A loop cysteine, flanked by an arginine and an asparagine, marked one side of the site on the target, a galectin domain-containing protein from Bacteroidota. Elsewhere the surface mixed nonpolar side chains with carboxylates. Its partner was an 88-residue minibinder. All structures and changes in binding were computed predictions, not laboratory measurements.

Target sequence: MIEGEKYTEDVKTYFNYLITEFGFRMSNEKIRCNAFYDLQYSDGNRIVSVSYENIEDYLQVIVYMLQNGKLPDYDDKTKTLHLNRLNAQVMSIIDRNEIGLNNEFIVKFNPKLEIEKQWLKSAKELRLCLKHFKEIQ

Starting binder: NSEYGEPELVREENGFRIYEFRAKSGIVREIPVKKSQLNKLSDEEKEKLQEKAIELLEIVDEEEMGEEEEFVLIVNGKRIEVTVKKLN

The two are predicted to dock like this:
């Protein structure tokens, strides 16, 4: 079980590049007891949701493509873009050297817990996906 | 309700299944869940959902949650929206 303050601190740290590199801003923060957390970032056209179900330690990173400013349905196959699918797409087109350069992103962080390492890995994967977003969409 | 520790179906209305749960504290909570979301789950996935819902309701009671909050539970990649409302 991870406290909401710890989750919030870590996610804001690991995903800060959304703000500094990609022009997102924090648009929503949900901390629901010690059970469910969701931090959302928006650039006006997309919502990046970093959500965590604390009961079974289930992290989801999703890019929602807004239509007329509205969030698509969770089950929408074309507008609700899960990280695992985006990552598979980017890995099919990426130069191996770019993967190595993207790995430099994570050397500046010092995660202590295994779950934090998984969160950081997801942040690293999303960063590369966002760099190539037009090419994979 | 005569059993502590698991939600009981008390009615169905307007496309929802309405459950009640009495916590060890004595607080009773209502948990409406959309039939459309439940219908996407297998029997095994529904059993898993119940296990997670019990853990959620224990957390809610331990943290002395206020009147109402919305939660999300994930079962085999499927998202189940769970609203928890205090009755007493």
């Amino acid at each position: 079980m991870i406290e909401g303050e710890k989750y919030t601190e870590d996610v804001k740290t690991y995903f800060n590049y959304l703000i500094t590199e990609f022009g997102f801003r924090m648009s929503n923060e949900k901390i629901r007891c010690n059970a469910f957390y969701d931090l959302q970032y928006s650039d006006g056209n997309r919502i990046v949701s970093v959500s965590y179900e604390n009961i079974e330690d289930y992290l989801q990173v999703i890019v929602y493509m807004l239509q007329n400013g509205k969030l698509p349905d969770y089950d929408d196959k074309t507008k609700t873009l899960h990280l695992n699918r985006l990552n598979a797409q980017v890995m099919s087109i990426i130069d191996r050297n770019e993967i190595g350069l993207n790995n430099e992103f994570i050397v500046k962080f010092n995660p202590k817990l295994e779950i934090e390492k998984q969160w950081l890995k997801s942040a690293k994967e999303l960063r590369l996906c966002l760099k190539h977003f037009k090419e994979i969409q | 309700n005569s059993e502590y520790g698991e939600p009981e179906l008390v009615r169905e209305e307007n496309g929802f299944r309405i459950y009640e749960f009495r916590a060890k504290s004595g607080i009773v909570r209502e948990i409406p869940v959309k039939k459309s979301q439940l219908n996407k789950l297998s029997d095994e996935e529904k059993e898993k959902l119940q296990e997670k819902a019990i853990e959620l309701l224990e957390i809610v009671d331990e943290e002395e949650m206020g009147e109402e909050e919305e939660f999300v539970l994930i079962v085999n990649g499927k998202r189940i929206e769970v609203t928890v409302k205090k009755l007493n």

Our model suggested that the binder swaps p.Lys48Arg, in helix 2, and p.Val72Leu, in strand 4, together hindered recognition of the target. Position 48 kept its salt bridge to target Glu56, and position 72 still lay against target Phe36. Binder Arg79 gained a hydrogen bond to target Tyr64, while binder Gly77 lost its backbone bond to target Tyr74. Neither swap could be blamed alone, and the starting design stood.

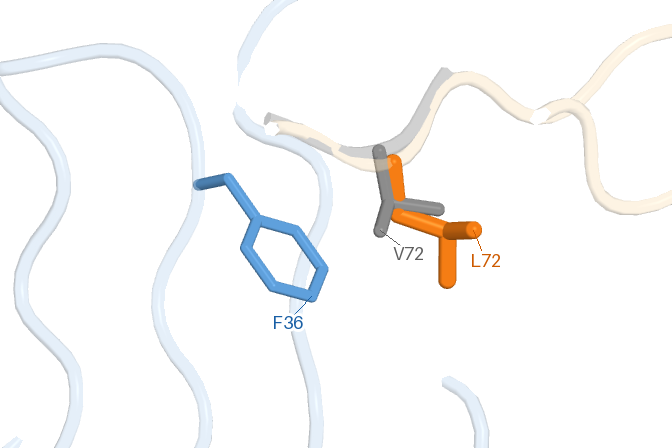
The p.Val72Leu swap beside target Phe36, with the old side chain gray, the new one orange and the target blue. Throughout, dashed lines are the polar contacts of just the one model drawn; the text counts only contacts that most of the models share.

Against the target, p.Glu63Thr made for an essentially unchanged binder in the prediction. The shorter loop residue still touched target Cys33 but gave up target Asn34, including a hydrogen bond to its backbone, which apparently contributed little. The swap was not kept.

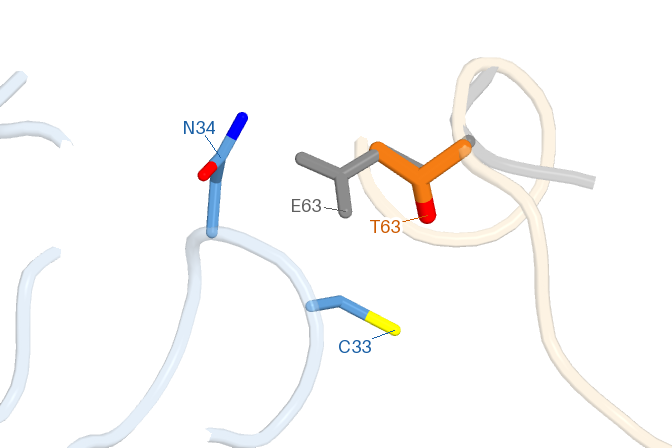
The p.Glu63Thr swap with target Cys33 and Asn34.

For the mutant carrying p.Asn14Asp and p.Glu69Met, predicted affinity rose. Loop position 14 made no lasting target contact in either form. In strand 4, methionine gave up a salt bridge to target Arg32 but lay against both that residue and Cys33. A flexible nonpolar chain may have suited the cysteine and the arginine's hydrocarbon stem, although its effect was not isolated. Both swaps were carried forward.

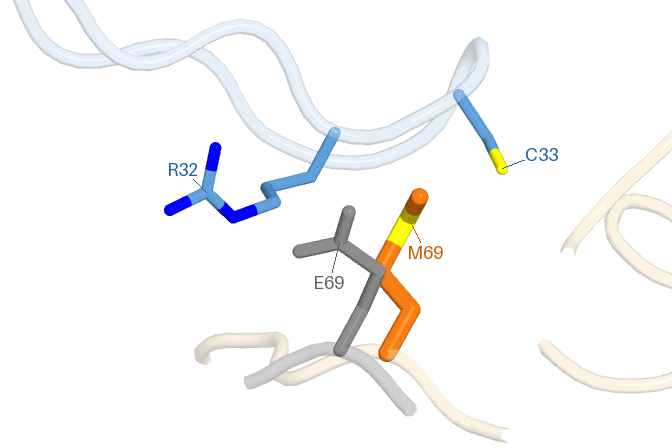
The p.Glu69Met swap with target Arg32 and Cys33.

The next mutant combined p.Leu73Arg and p.Arg79Met, and the computed verdict was strongly destabilizing for binding. Leu73, in strand 4, had only grazed target Glu53 and Ile55; arginine formed salt bridges to Glu53 and Glu56. Binder Lys52 and Lys48 lost their respective bridges to those carboxylates, suggesting competition for the same partners. Position 79, in strand 5, still touched target Tyr74. The pair was discarded.

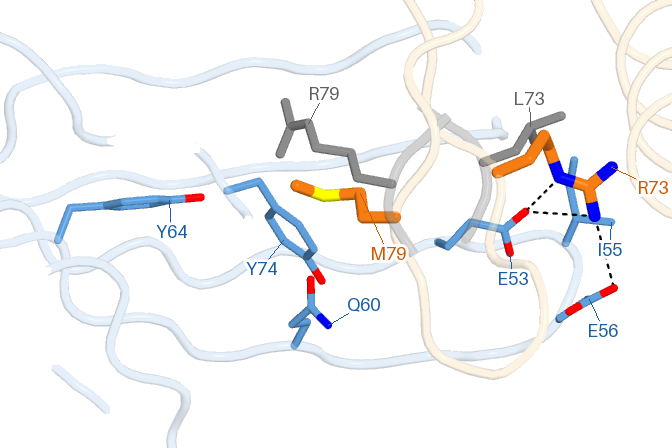
The p.Leu73Arg and p.Arg79Met swaps with target residues including Glu53, Ile55, Glu56 and Tyr74.

With p.Gln37Arg applied, modelled binding was about maintained. Glutamine in helix 1 had no regular target partner, whereas arginine paired with target Asp73 and Asp75. Elsewhere, binder Ile74 gained contact with target Glu53, and binder Met69 left target Cys33. Surface ion pairs often barely repay the cost of shedding water, which may have applied here. The best design so far kept its glutamine.

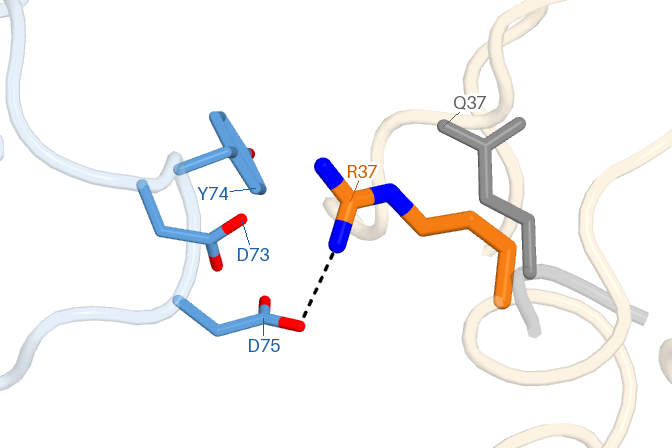
The p.Gln37Arg swap with target Asp73, Tyr74 and Asp75.

The model suggested that p.Val60Ala with p.Ile74Arg hindered recognition. Ala60, in helix 2, only brushed target Cys33. In strand 4, Arg74 stayed against target Tyr58, exchanged a backbone hydrogen bond to Glu53 for a salt bridge, and reached Glu56 and Gln60. However, binder Lys48 and Lys52 lost their bridges to target Glu56 and Glu53, respectively, and binder Glu63 lost its bond to the target backbone. The new charge may have displaced existing pairings, and neither swap was retained.

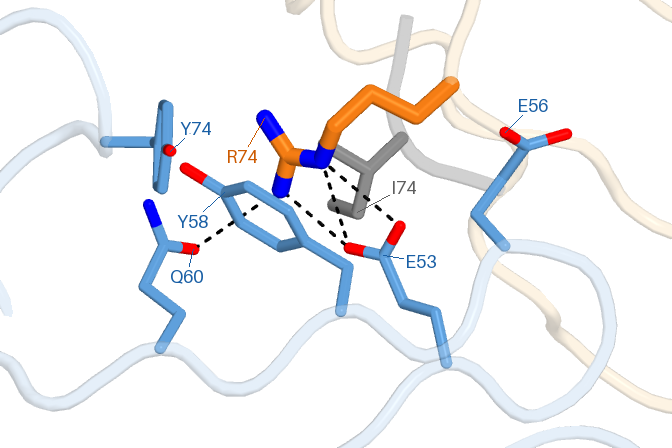
The p.Ile74Arg swap with target Glu53, Glu56, Tyr58, Gln60 and Tyr74.

Together, p.Glu63Thr and p.Arg79Val made for a worse predicted binder. Threonine again let go of target Asn34. Valine still met target Tyr74, as binder Val72 and Glu81 now did, but binder Gly77 lost its backbone bond to that tyrosine, and some contact with target Met1 and Cys33 was lost too. Since p.Glu63Thr alone had been neutral in the starting design, suspicion fell on the loss of Arg79. The mutant was set aside.

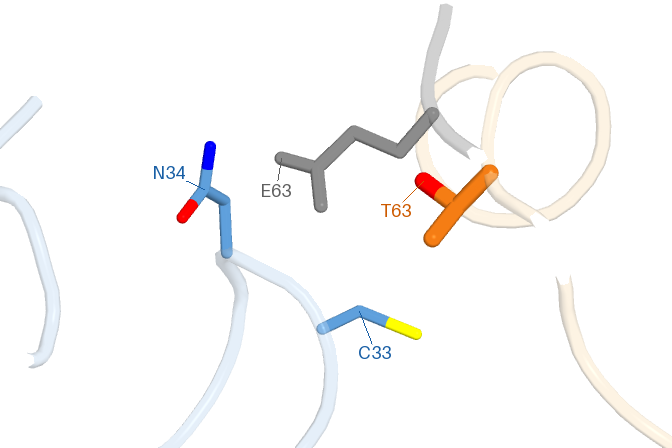
The p.Glu63Thr swap beside target Cys33 and Asn34.

For the p.Lys52Val mutant, computed affinity rose relative to the best design so far. The helix 2 lysine had formed salt bridges with target Glu53 and Glu56; valine simply rested against Ile55 and Glu56. Binder Ile59 and Ile74 gained packing against target Ile55 and Glu53, respectively, although backbone hydrogen bonds from binder Ile74 and Gly77 disappeared. A compact nonpolar group plausibly suited target Ile55 better than a long charged one. Val52 was carried forward.

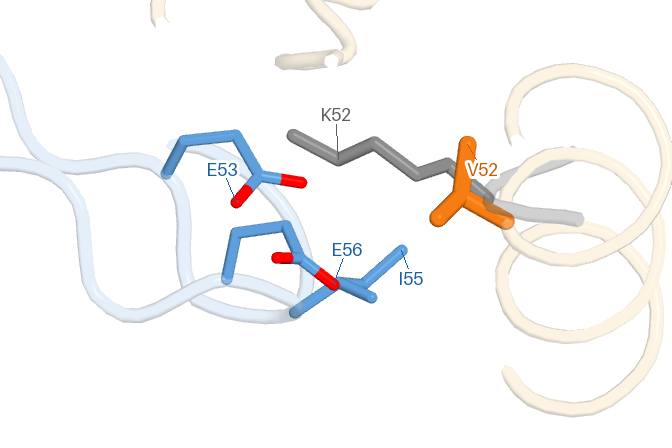
The p.Lys52Val swap with target Glu53, Ile55 and Glu56.

For p.Phe71Asn with p.Arg79Glu, the predicted verdict was severely destabilizing for binding. Phe71, in strand 4, had covered target Arg32, Cys33 and Ala35, while Arg79 had leaned on target Tyr74 and by now hydrogen-bonded to Gln60. The mutant could not be placed reliably on the target, so its contacts were unknown. Lost aromatic surface, reversed charge or both could have been responsible, and the pair was dropped.

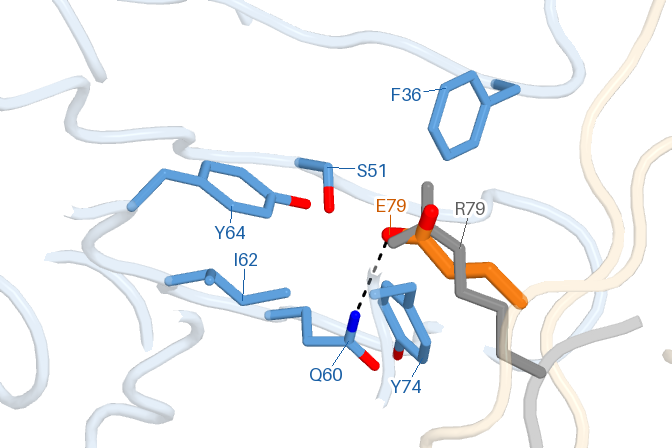
The p.Arg79Glu swap with target residues including Gln60, Ile62, Tyr64 and Tyr74.

With p.Lys40Thr and p.Arg79Met applied, binding was expected to be greatly reduced. Threonine in helix 1 lost the lysine's salt bridge to target Asp75. Methionine touched target Gln60, Ile62 and Tyr74 but could not donate the arginine's hydrogen bond to Gln60. Added nonpolar contact apparently failed to offset these polar losses, and both swaps were rejected.

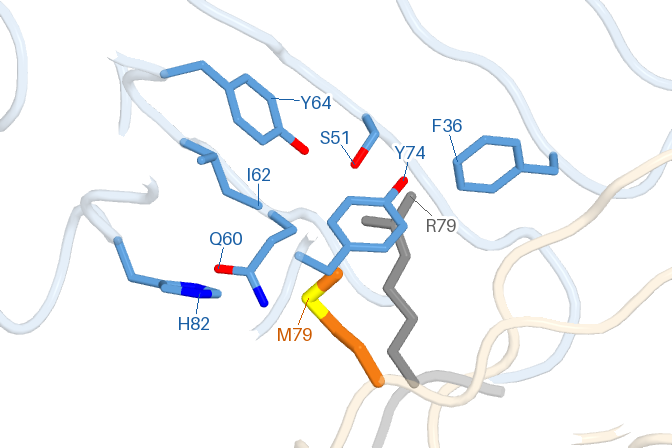
The p.Arg79Met swap with target residues including Phe36, Gln60, Ile62 and Tyr74.

Our model suggested that p.Glu70Ile hindered recognition. This strand 4 position hydrogen-bonded to target Arg32 through its backbone with either side chain, so the contacts did not explain the decline. Glutamate stayed.

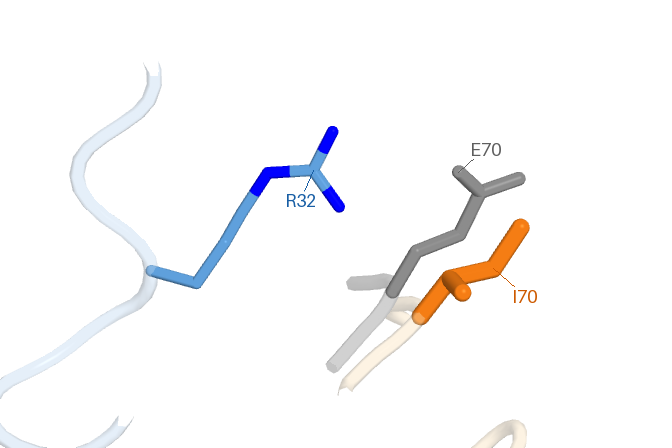
The p.Glu70Ile swap with target Arg32.

Against the target, p.Leu56Met made for a poorer binder in the model. The helix 2 leucine had skimmed target Ala35 and Ile55. Methionine settled more firmly on Ile55, but binder Ile59 lost contact with target Ala35, hinting that the longer chain disturbed its neighbour's fit. Leucine was retained.

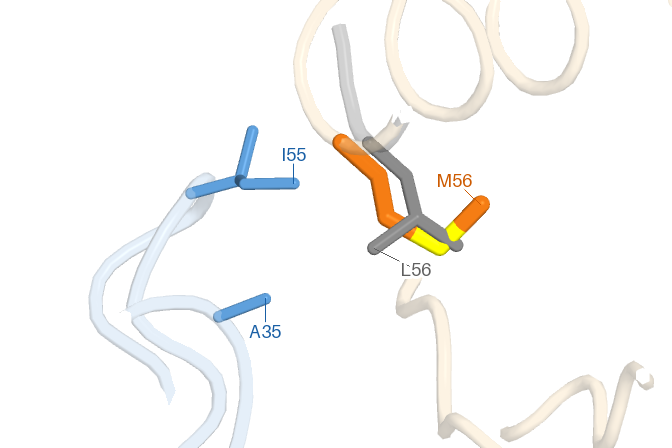
The p.Leu56Met swap with target Ala35 and Ile55.

For the mutant with p.Ile59Leu and p.Glu63Phe, predicted affinity fell sharply. Leucine in helix 2 kept target Met1, Ala35 and Ile55 but lost Asn34. Phenylalanine found no stable partner, forfeiting the glutamate's contact with target Cys33 and hydrogen bonds to Asn34. Binder Glu70 also lost its backbone bond to target Arg32. The hold on this whole stretch seemed to loosen, and neither swap was kept.

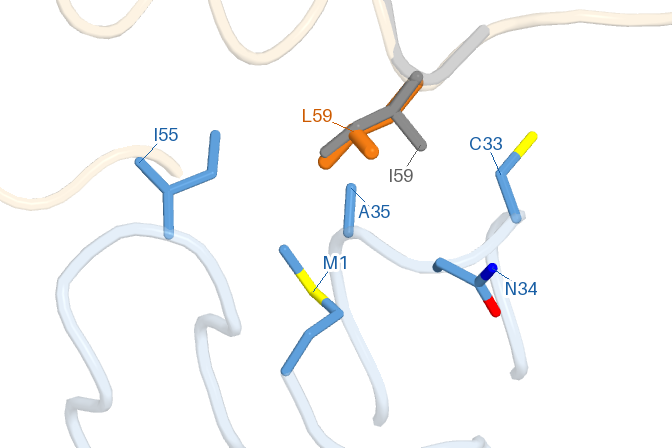
The p.Ile59Leu swap with target Met1, Cys33, Asn34, Ala35 and Ile55.

The combination of p.Val72Tyr and p.Arg79Val was computed to be strongly destabilizing for binding. Tyrosine kept target Phe36 and extended to Tyr74, while valine touched Tyr74 without the hydrogen bond to target Gln60. This fitted a role for the long polar arginine, although the added bulk at position 72 might also have hurt. The mutant was discarded.

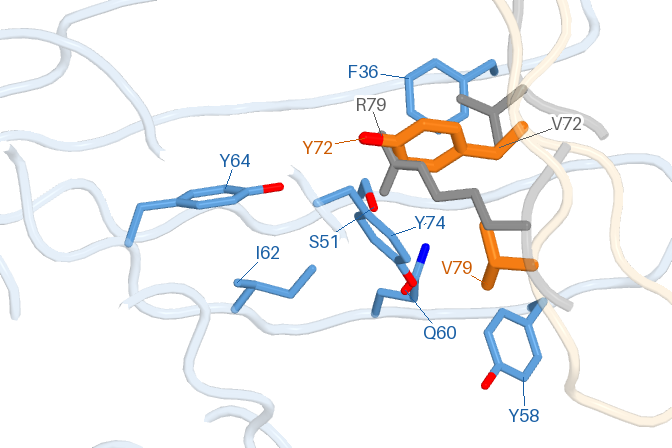
The p.Val72Tyr and p.Arg79Val swaps with target residues including Phe36, Gln60 and Tyr74.

With p.Gln37Arg and p.Lys48Arg applied, predicted binding was enhanced. Arg37 added a salt bridge to target Asp75, and Arg48 preserved the one to target Glu56. Earlier, the former swap had been neutral alone and the latter had belonged to a losing pair, so the benefit may have depended on their combination or on the changed background. Both were carried forward.

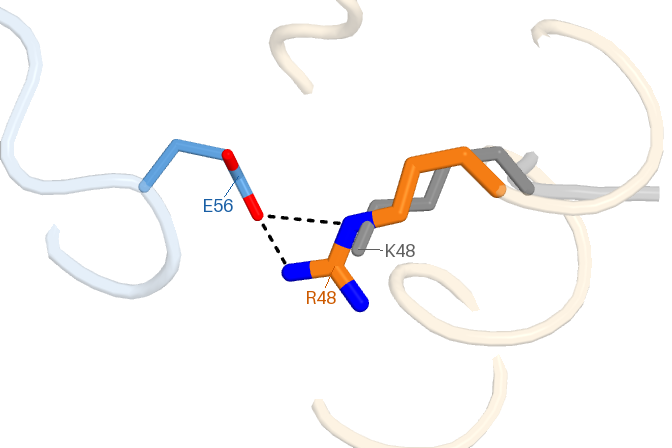
The p.Lys48Arg swap with target Glu56.

The model suggested that p.Leu73Arg, now alone, greatly hindered recognition. Arginine again bridged to target Glu53 and Glu56, but binder Val52 came away from target Ile55 and Glu56, and binder Ile59 from target Asn34. As in the earlier Arg73 mutant, binder Glu55 ended up near the like-charged target Glu56. Accommodating the arginine seemed to cost more than its ion pairs returned, and leucine stayed.

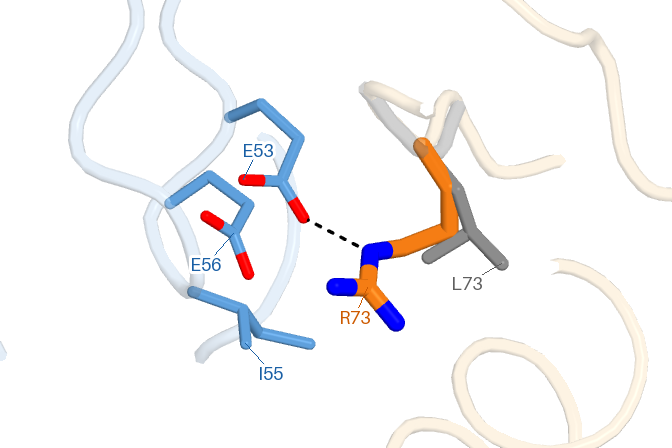
The p.Leu73Arg swap with target Glu53, Ile55 and Glu56.

Together, p.Arg37Glu and p.Arg48Lys made for a weaker predicted binder. Lysine still paired with target Glu56, but glutamate lost the bridge to target Asp75. Charge reversal near that acidic loop offered the simpler explanation, though the swaps were not separated. Both arginines remained.

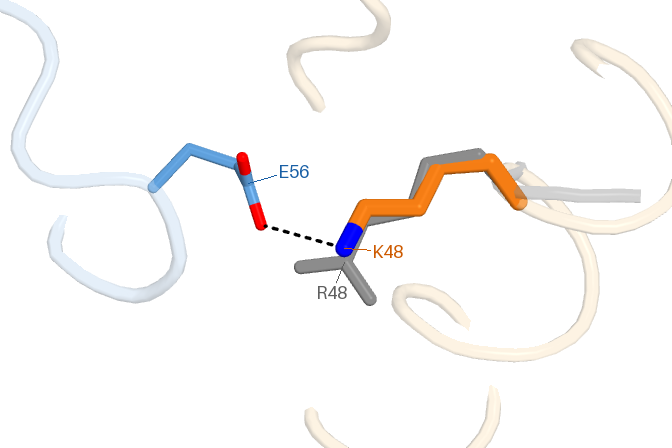
The p.Arg48Lys swap with target Glu56.

For the p.Phe71Pro mutant, modelled affinity fell steeply. Where the ring had spanned target Arg32, Cys33 and Ala35, proline scarcely reached Arg32, and binder Glu70 lost its backbone bond to that residue. Proline probably distorted the strand as well as removing aromatic surface. New contacts from binder Met65 and Met69 to target Cys33 did not compensate, and the swap was rejected.

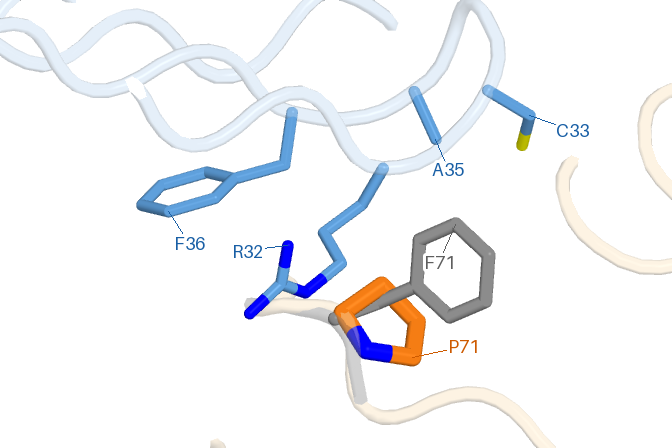
The p.Phe71Pro swap with target Arg32, Cys33, Ala35 and Phe36.

The best design overall carried p.Asn14Asp, p.Gln37Arg, p.Lys48Arg, p.Lys52Val and p.Glu69Met. It was predicted to bind far better than the starting design, with a confidently modelled interface.

Final binder: NSEYGEPELVREEDGFRIYEFRAKSGIVREIPVKKSRLNKLSDEEKERLQEVAIELLEIVDEEEMGEEMEFVLIVNGKRIEVTVKKLN

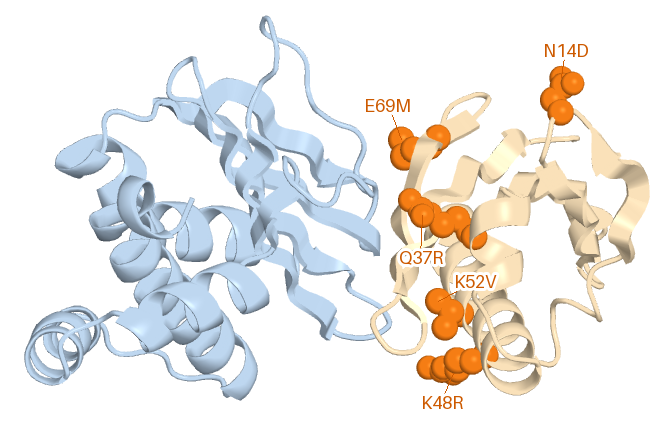
The final complex, with the target pale blue, the binder pale orange and side chains that differ from the start as orange spheres.

The predictions favored a largely nonpolar centre on the binder: aromatic Phe71 over target Arg32, Cys33 and Ala35, Met69 along target Arg32, and compact Val52 with Ile59 around target Ile55. Binder Val72 and Ile74 supplied branched aliphatic surfaces for target Phe36 and Tyr58, and leucine was preferred to the alternatives tried at positions 56 and 73. Around this centre they favored polar partners: binder Arg37 and Arg48 for target Asp75 and Glu56, glutamate at position 70 with its backbone bonded to target Arg32, and Arg79 for target Gln60 and Tyr74. Every mutant lacking Arg79 fared worse, although each carried another swap, while position 63 tolerated threonine as a lone change. The predictions disfavored removing the ring at position 71 and crowding arginine into strand 4 opposite target Glu53 and Glu56, where new salt bridges came at the expense of existing contacts.